The target was a bacterial Roadblock/LAMTOR2 domain-containing protein.

Target sequence: MAKLDQLIREIQTELGADFLYMEVVGSDGLSIAGANLTSLDVAAVAARLTMVVKLAGKVADKLNLGEVEENLITVDKGYSLMHELGDGSYFVVLGLARDAALGVARMLMKDYSEQLWDAIPR

Starting minibinder sequence: GVDDVEDVHEEVAELAGINESRFNPGDVRFREREWEDEDGDERIRIILYFVDDDDDEDEALYAYVFDSNGGKVKVHIHVFSSPEALEDFVAAQ

Modelled complex:
């Protein structure tokens, strides 16, 4: 838990003003660690986004498209980037400002995904 | 393939029902593009989107864009407040 919190703070620092929230979420939709700079109920957001990830996975499987490595949701106020960790039992939900550089966020998810996975108590 | 896309209506409705939605299979639409990119890689784009043909003006509308490249998929979900905005988006794809 302490290591996971440290990794989240590193990502927050790298993203600066683009960072809105981050949650590490189990497949049951429950957040185990995070940081939230908004007034949103991010736990409720994470639970809803778990359903999105599941739907996207099922559609990709049914259509034989391949492995889903990323889900991105675009809204008026920003983005939510979802990135699977390890065997898919956990994922990151990363909330980003509307003007965020998505390339940087994607790079950070790629660079940190193994460390985040290893830091999950299990 | 294309035929597989048409078979997913009932499965999508079933999955959406798990999440409290009263999802009508007839409200699900699919579009597919296949092409070869500049590097010679086979690309597939599927757009799954939801039309509201019966009711609730305040409900958000969604389009899921699946971009497949070499067996790796990126999904981009777009949210709309009106059927017109959704239709314009889909037509532009």
């Amino acid at each position: 838990m302490a290591k996971l919190d440290q990794l989240i703070r590193e990502i927050q620092t790298e993203l600066g003003a683009d960072f809105l929230y981050m949650e590490v979420v189990g497949s049951d939709g429950l957040s185990i660690a995070g940081a939230n700079l908004t007034s949103l109920d991010v736990a409720a957001v994470a639970a809803r986004l778990t359903m999105v990830v599941k739907l996207a996975g099922k559609v990709a499987d049914k259509l034989n498209l391949g492995e889903v490595e990323e889900n991105l949701i675009t809204v008026d106020k920003g983005y939510s980037l979802m990135h699977e960790l390890g065997d898919g039992s956990y994922f990151v939900v990363l909330g980003l400002a509307r003007d965020a550089a998505l390339g940087v966020a994607r790079m950070l998810m790629k660079d940190y995904s193994e460390q985040l996975w290893d830091a999950i108590p299990r | 393939g294309v035929d597989d896309v048409e078979d997913v209506h009932e499965e999508v409705a079933e999955l959406a029902g798990i999440n409290e939605s009263r999802f009508n299979p007839g409200d699900v639409r699919f579009r597919e593009r296949e092409w070869e990119d500049e590097d010679g890689d086979e690309r597939i784009r599927i757009i799954l989107y939801f039309v509201d043909d019966d009711d609730d003006e305040d409900e958000a509308l969604y389009a899921y864009v699946f971009d497949s490249n070499g067996g790796k998929v990126k999904v981009h979900i777009h949210v709309f407040s009106s059927p017109e905005a959704l239709e314009d988006f889909v037509a532009a794809q």

All structures and binding effects described here were computed, and none was measured.

## Mutant 1

Asp4Gly, Phe66Tyr and His78Tyr together left predicted binding essentially unchanged, and the starting design remained the parent. Tyr66, on the binder's third strand, met the same target residues as phenylalanine (Ala56, Val59 and Leu65), suggesting room for the added hydroxyl. Binder position 4 made no lasting contact in either form, and position 78 only grazed target Thr74.

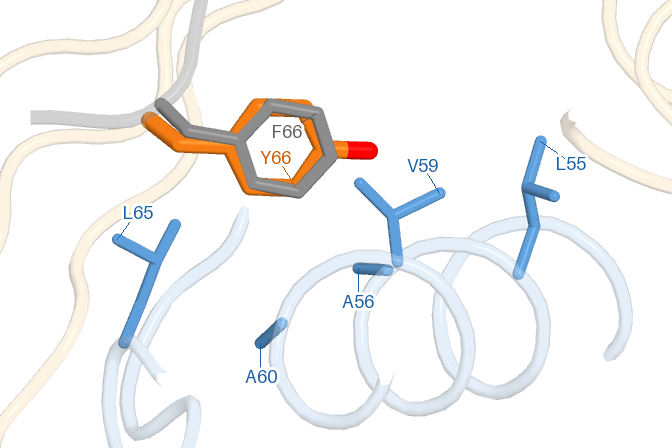
Phe66Tyr beside Ala56, Val59 and Leu65, with the old side chain gray, the new one orange and target residues blue. Here and below, any dashes link polar atoms that lie close in one sampled model; the text follows the consensus of the predictions, so the two can differ.

## Mutant 2

Tyr62Leu was predicted to be neutral and was not retained. The third-strand tyrosine had only brushed target Arg48, and leucine made no steady contact. The binder shifted, losing the contact between its Tyr64 and target Leu55, while its Asp4, Val5 and Asp7 reached target Lys58, Leu55 and Met51, respectively.

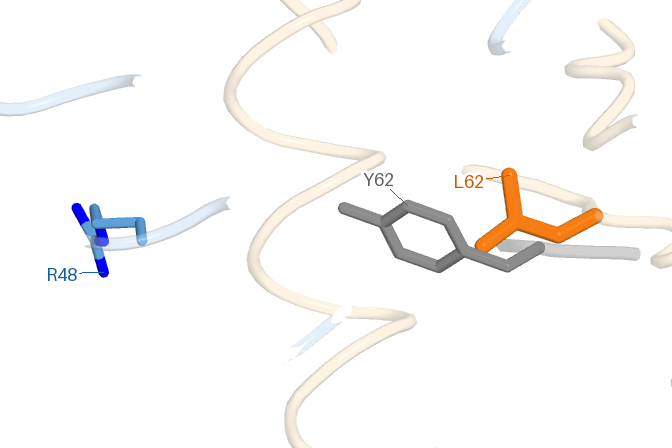
Tyr62Leu near target Arg48.

## Mutant 3

Glu11Gln with His76Val was predicted to impair binding and was discarded. In the binder's first helix, Gln11 lay against target Leu55, whereas glutamate had been marginally in touch with Lys62. On the fourth strand, Val76 still met target Leu72 but lost histidine's packing and hydrogen bond with Thr74. Either this loss or the removal of a negative charge near a target lysine could have been responsible.

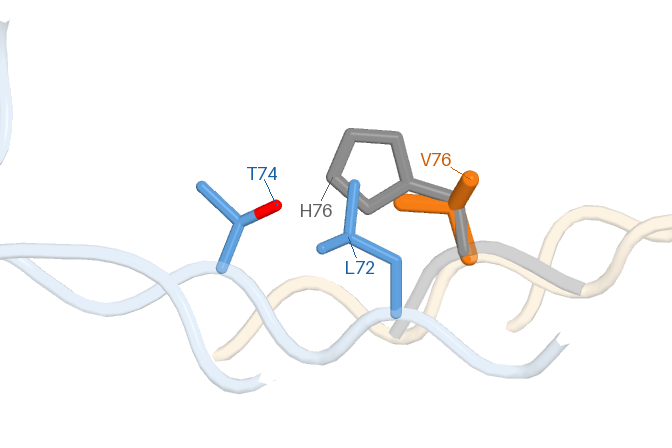
His76Val with target Leu72 and Thr74.

## Mutant 4

Glu11Asp, Tyr64Phe and Gly71Lys produced no appreciable predicted change, so the parent stood. Asp11 formed a salt bridge with target Lys62, Phe64 touched Val52 as well as Leu55, and Lys71 preserved the loop's backbone hydrogen bond to target Glu67. The bond from binder His76 to target Thr74 disappeared, so losing it did not always bring a net penalty.

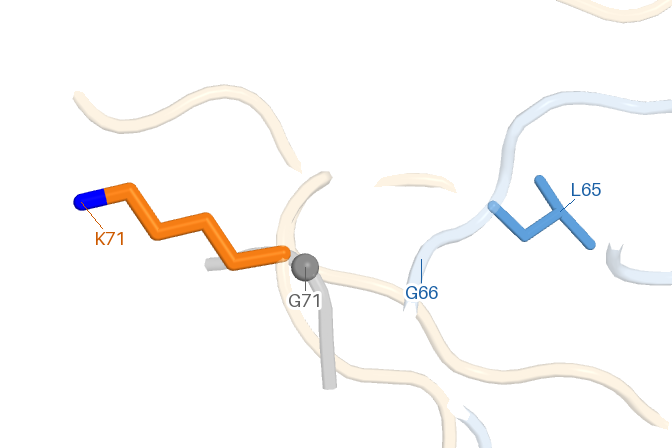
Gly71Lys beside target Leu65 and Gly66.

## Mutant 5

Ile44Leu had little predicted effect and was set aside. Both isomers, on the binder's second strand, merely skimmed target Leu65, which may explain why their shape mattered little.

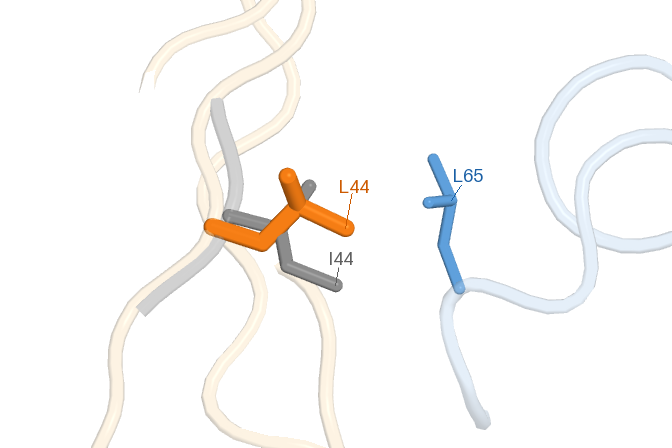
Ile44Leu near target Leu65.

## Mutant 6

Val73Ala was predicted to leave binding much as it was and was not adopted. On the binder's fourth strand, alanine gave up packing against target Gly66 and Glu67 but still reached Leu65 and Val68. The backbone hydrogen bonds to Glu67 and Glu69 survived, and binder Phe66 gained contact with target Ala60. A smaller side chain apparently sufficed while the backbone pairing held.

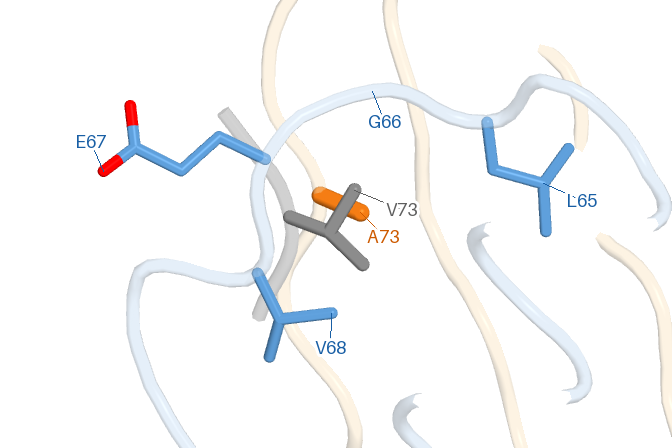
Val73Ala against target residues Leu65 to Val68.

## Mutant 7

Val73Leu with Lys74Ile gave a predicted loss and was dropped. Leu73 kept its backbone bonds but traded contact with target Gly66 and Glu67 for Ala60. Ile74 rested against target Glu70, as lysine had. It removed a positive charge near target Arg106, but also one that could have complemented the neighbouring target glutamates.

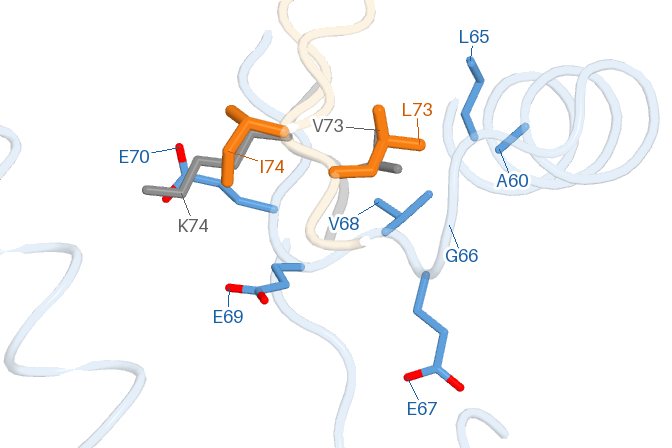
Val73Leu and Lys74Ile with target Ala60 and residues Leu65 to Glu70.

## Mutant 8

Gly71Gln with Val73Leu was predicted to diminish binding, leaving the parent in place. Gln71 maintained the backbone bond to target Glu67, and Leu73 again reached Ala60. As in mutant 7, binder His76 lost its hydrogen bond to target Thr74. The shared leucine was the likeliest cause, perhaps through crowding, although it was never tested alone.

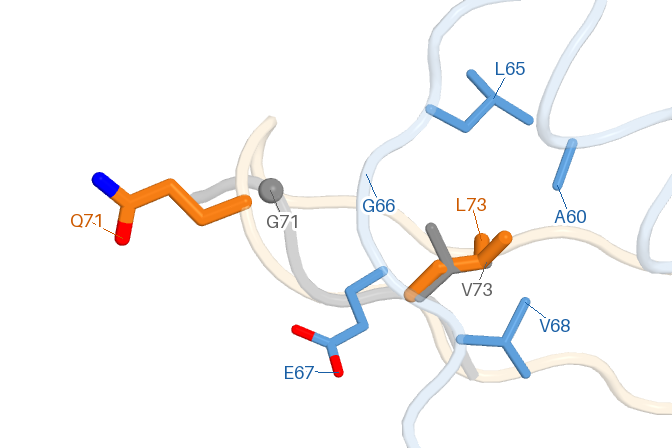
Val73Leu and Gly71Gln with target Ala60 and residues Leu65 to Val68.

## Mutant 9

Predicted binding was about the same with Leu15Val and Ile77Trp, and neither was kept. Shortening helical residue 15 removed its contact with target Leu55. On the fourth strand, Trp77 retained isoleucine's contacts with target Val52 and Ile73 and its backbone bonds to Leu72 and Thr74. The binder repositioned, possibly to accommodate the bulky ring.

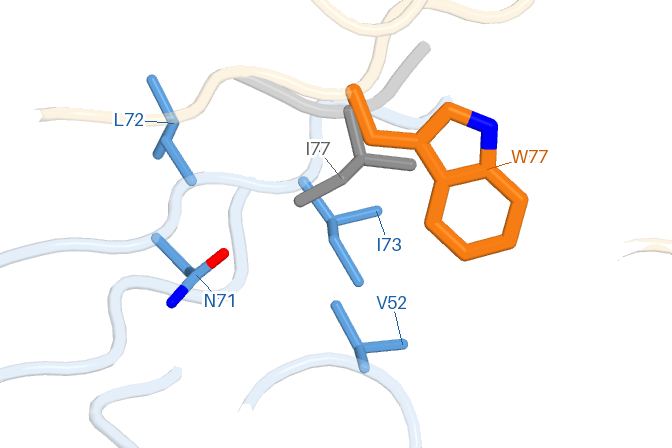
Ile77Trp among target Val52, Asn71, Leu72 and Ile73.

## Mutant 10

Val5Ile, Leu15Ile and Val73His caused a large predicted loss and were rejected. The complex could not be modelled reliably, so the new contacts were unknown. In the parent, Val5 had no stable partner, Leu15 touched target Leu55, and Val73 nestled against target Leu65 to Val68. A large, polar histidine plausibly fitted that last site poorly, but the mutations were not separated.

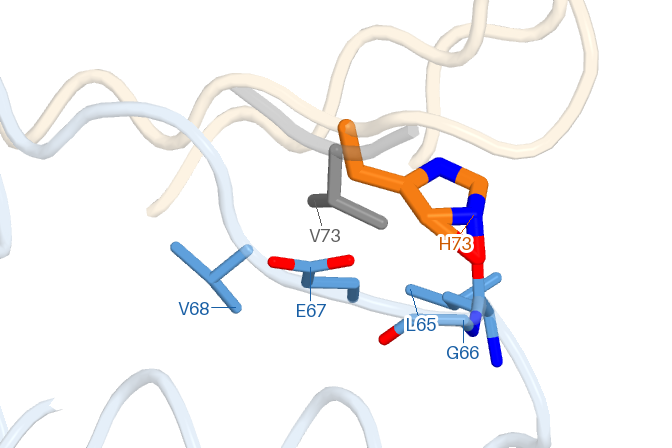
Val73His with target residues Leu65 to Val68.

## Mutant 11

Leu48Phe, Tyr64Asp and Phe66Pro were predicted to impair binding severely and were not carried forward. No dependable arrangement of the complex emerged. The original residues had covered a hydrophobic patch on the target comprising Leu55, Ala56, Val59 and Leu65. Aspartate would bring charge to this patch, and proline, lacking an amide hydrogen, could disrupt the binder's sheet, though no single cause was established.

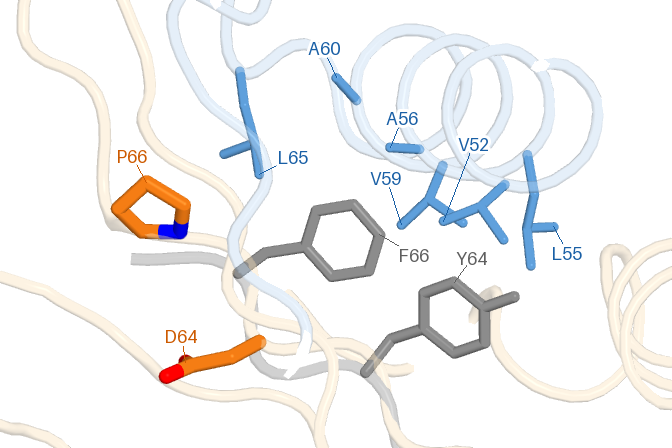
Phe66Pro and Tyr64Asp with target Val52, Leu55, Ala56, Val59 and Leu65.

## Mutant 12

Asn19Asp was neutral in the prediction, and the parent was unchanged. Neither side chain, in the binder's first helix, engaged the target consistently, so the added charge presumably had little to act on.

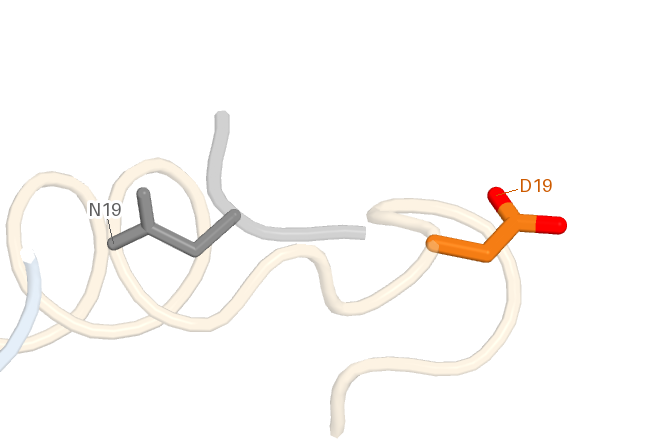
Asn19Asp, with the old binder laid onto the new pose and no target residue close enough to draw.

## Mutant 13

Ile77His was predicted to improve binding, and this mutant became the parent. Histidine relinquished target Val52, kept the contact with Ile73 and the backbone bonds to Leu72 and Thr74, and added a hydrogen bond to Asn71. Neither isoleucine nor tryptophan had made that bond, which suggested that a well-placed polar group suited the site better than bulk. The binder's helix may also have contributed, as Asp7, Val8 and Glu11 gained contacts with target Lys62, Val59 and Leu55, respectively.

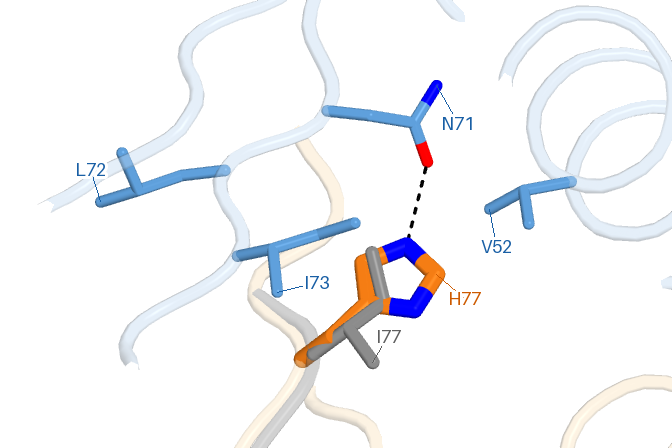
Ile77His among target Val52, Asn71, Leu72 and Ile73.

## Mutant 14

Asp4Asn, Glu11Asp and Glu32Ala brought a predicted gain, and all three were carried forward. The shorter Asp11 lost contact with target Leu55 and Val59 but preserved the salt bridges that the parent's glutamate made with Lys58 and Lys62. Asn4 remained at the fringe of the interface, Ala32 on the first strand stayed outside it, and binder Gly1 gained a backbone bond to target Leu63. Because Glu11Asp had also appeared in the neutral mutant 4, and was never isolated, it could not be given the credit.

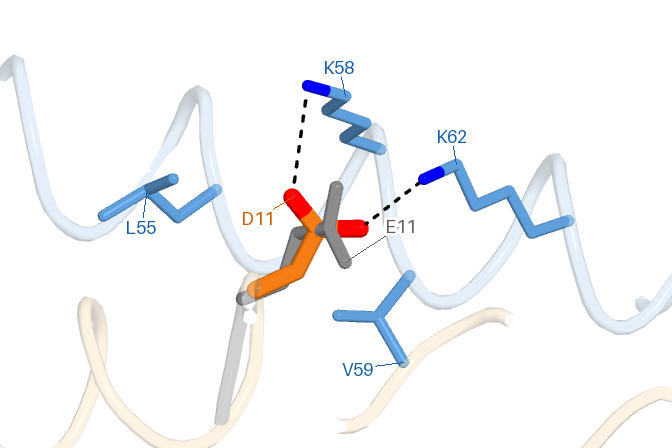
Glu11Asp with target Leu55, Lys58, Val59 and Lys62.

## Mutant 15

Ile46Leu was predicted to diminish binding and was not kept. Isoleucine, on the binder's second strand, had sat snugly against target Leu63 and Leu65, whereas leucine scarcely reached them. Unlike at position 44, the branching of the side chain appeared to matter, probably because there was close packing to lose.

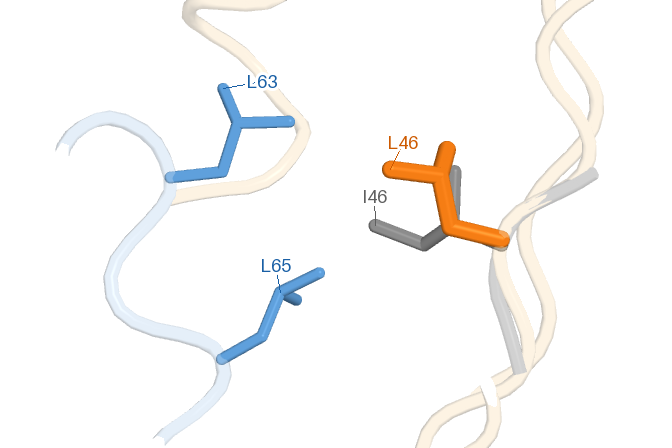
Ile46Leu beside target Leu63 and Leu65.

## Mutant 16

Leu48Asp led to a large predicted loss and was discarded. In this parent, the second-strand leucine only lightly touched target Val59 and Leu63, and aspartate made no lasting contact. So small a change in contacts did not explain the result. A carboxylate in these nonpolar surroundings may have been costly to bury or may have disturbed the binder's own packing.

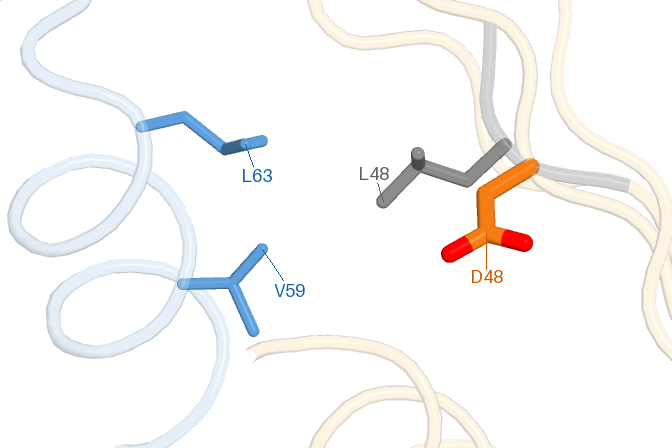
Leu48Asp near target Val59 and Leu63.

## Mutant 17

Val5His with Glu20Gly was predicted to boost binding, and both were retained. His5, like valine, only grazed target Leu63, and loop residue 20 had no steady partner in either form. Elsewhere, binder Ile18 gained contacts with target Arg48, Met51 and Val52, while the Gly1 backbone bond was lost. A flexible glycine just beyond the helix might have let Ile18 settle, but the two mutations were not tested separately.

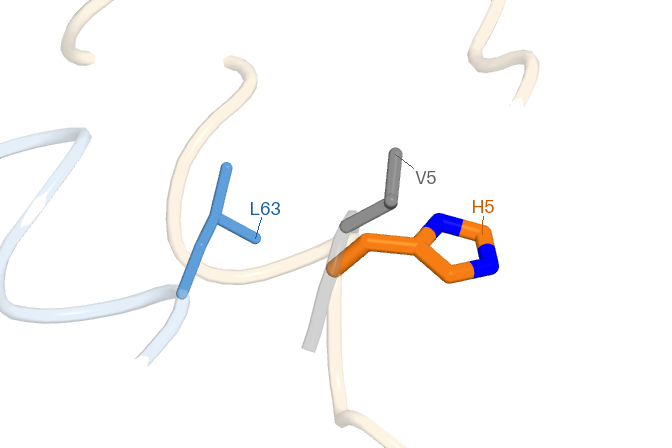
Val5His near target Leu63.

## The design and its interface

Mutant 17 was the best design overall, with a confidently modelled interface and a large predicted gain over the start. It carried Asp4Asn, Val5His, Glu11Asp, Glu20Gly, Glu32Ala and Ile77His.

Final sequence: GVDNHEDVHEDVAELAGINGSRFNPGDVRFRAREWEDEDGDERIRIILYFVDDDDDEDEALYAYVFDSNGGKVKVHHHVFSSPEALEDFVAAQ

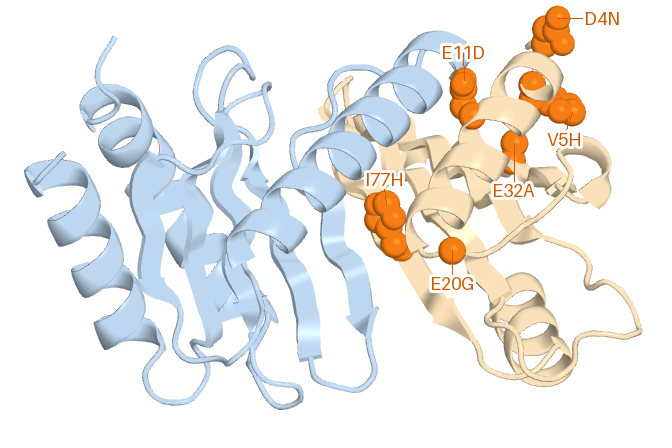
The final complex, with the target pale blue, the binder pale orange and side chains that differ from the start as orange spheres.

The predictions favored a binder that paired its backbone with the target's edge from Glu67 to Thr74, through binder positions 71, 73, 75 and 77. Along this strand, they favored a small nonpolar residue at 73 and a histidine at 77 able to hydrogen-bond with target Asn71.

Beside the strand, the target's hydrophobic face was best covered by binder Ile46, against Leu63 and Leu65, and by an aromatic residue at 66, against Ala56, Val59 and Leu65. The binder's helix completed the cover with nonpolar Val8, Leu15 and Ile18, while an acidic residue at 11 paired with target Lys58 and Lys62.

The clearest changes to avoid were aspartate at binder position 48 and leucine at 46. On the less certain evidence of combined mutations, the predictions also disfavored leucine or histidine at 73, Glu11Gln paired with His76Val, and charge or proline in the third strand where it faced the hydrophobic patch.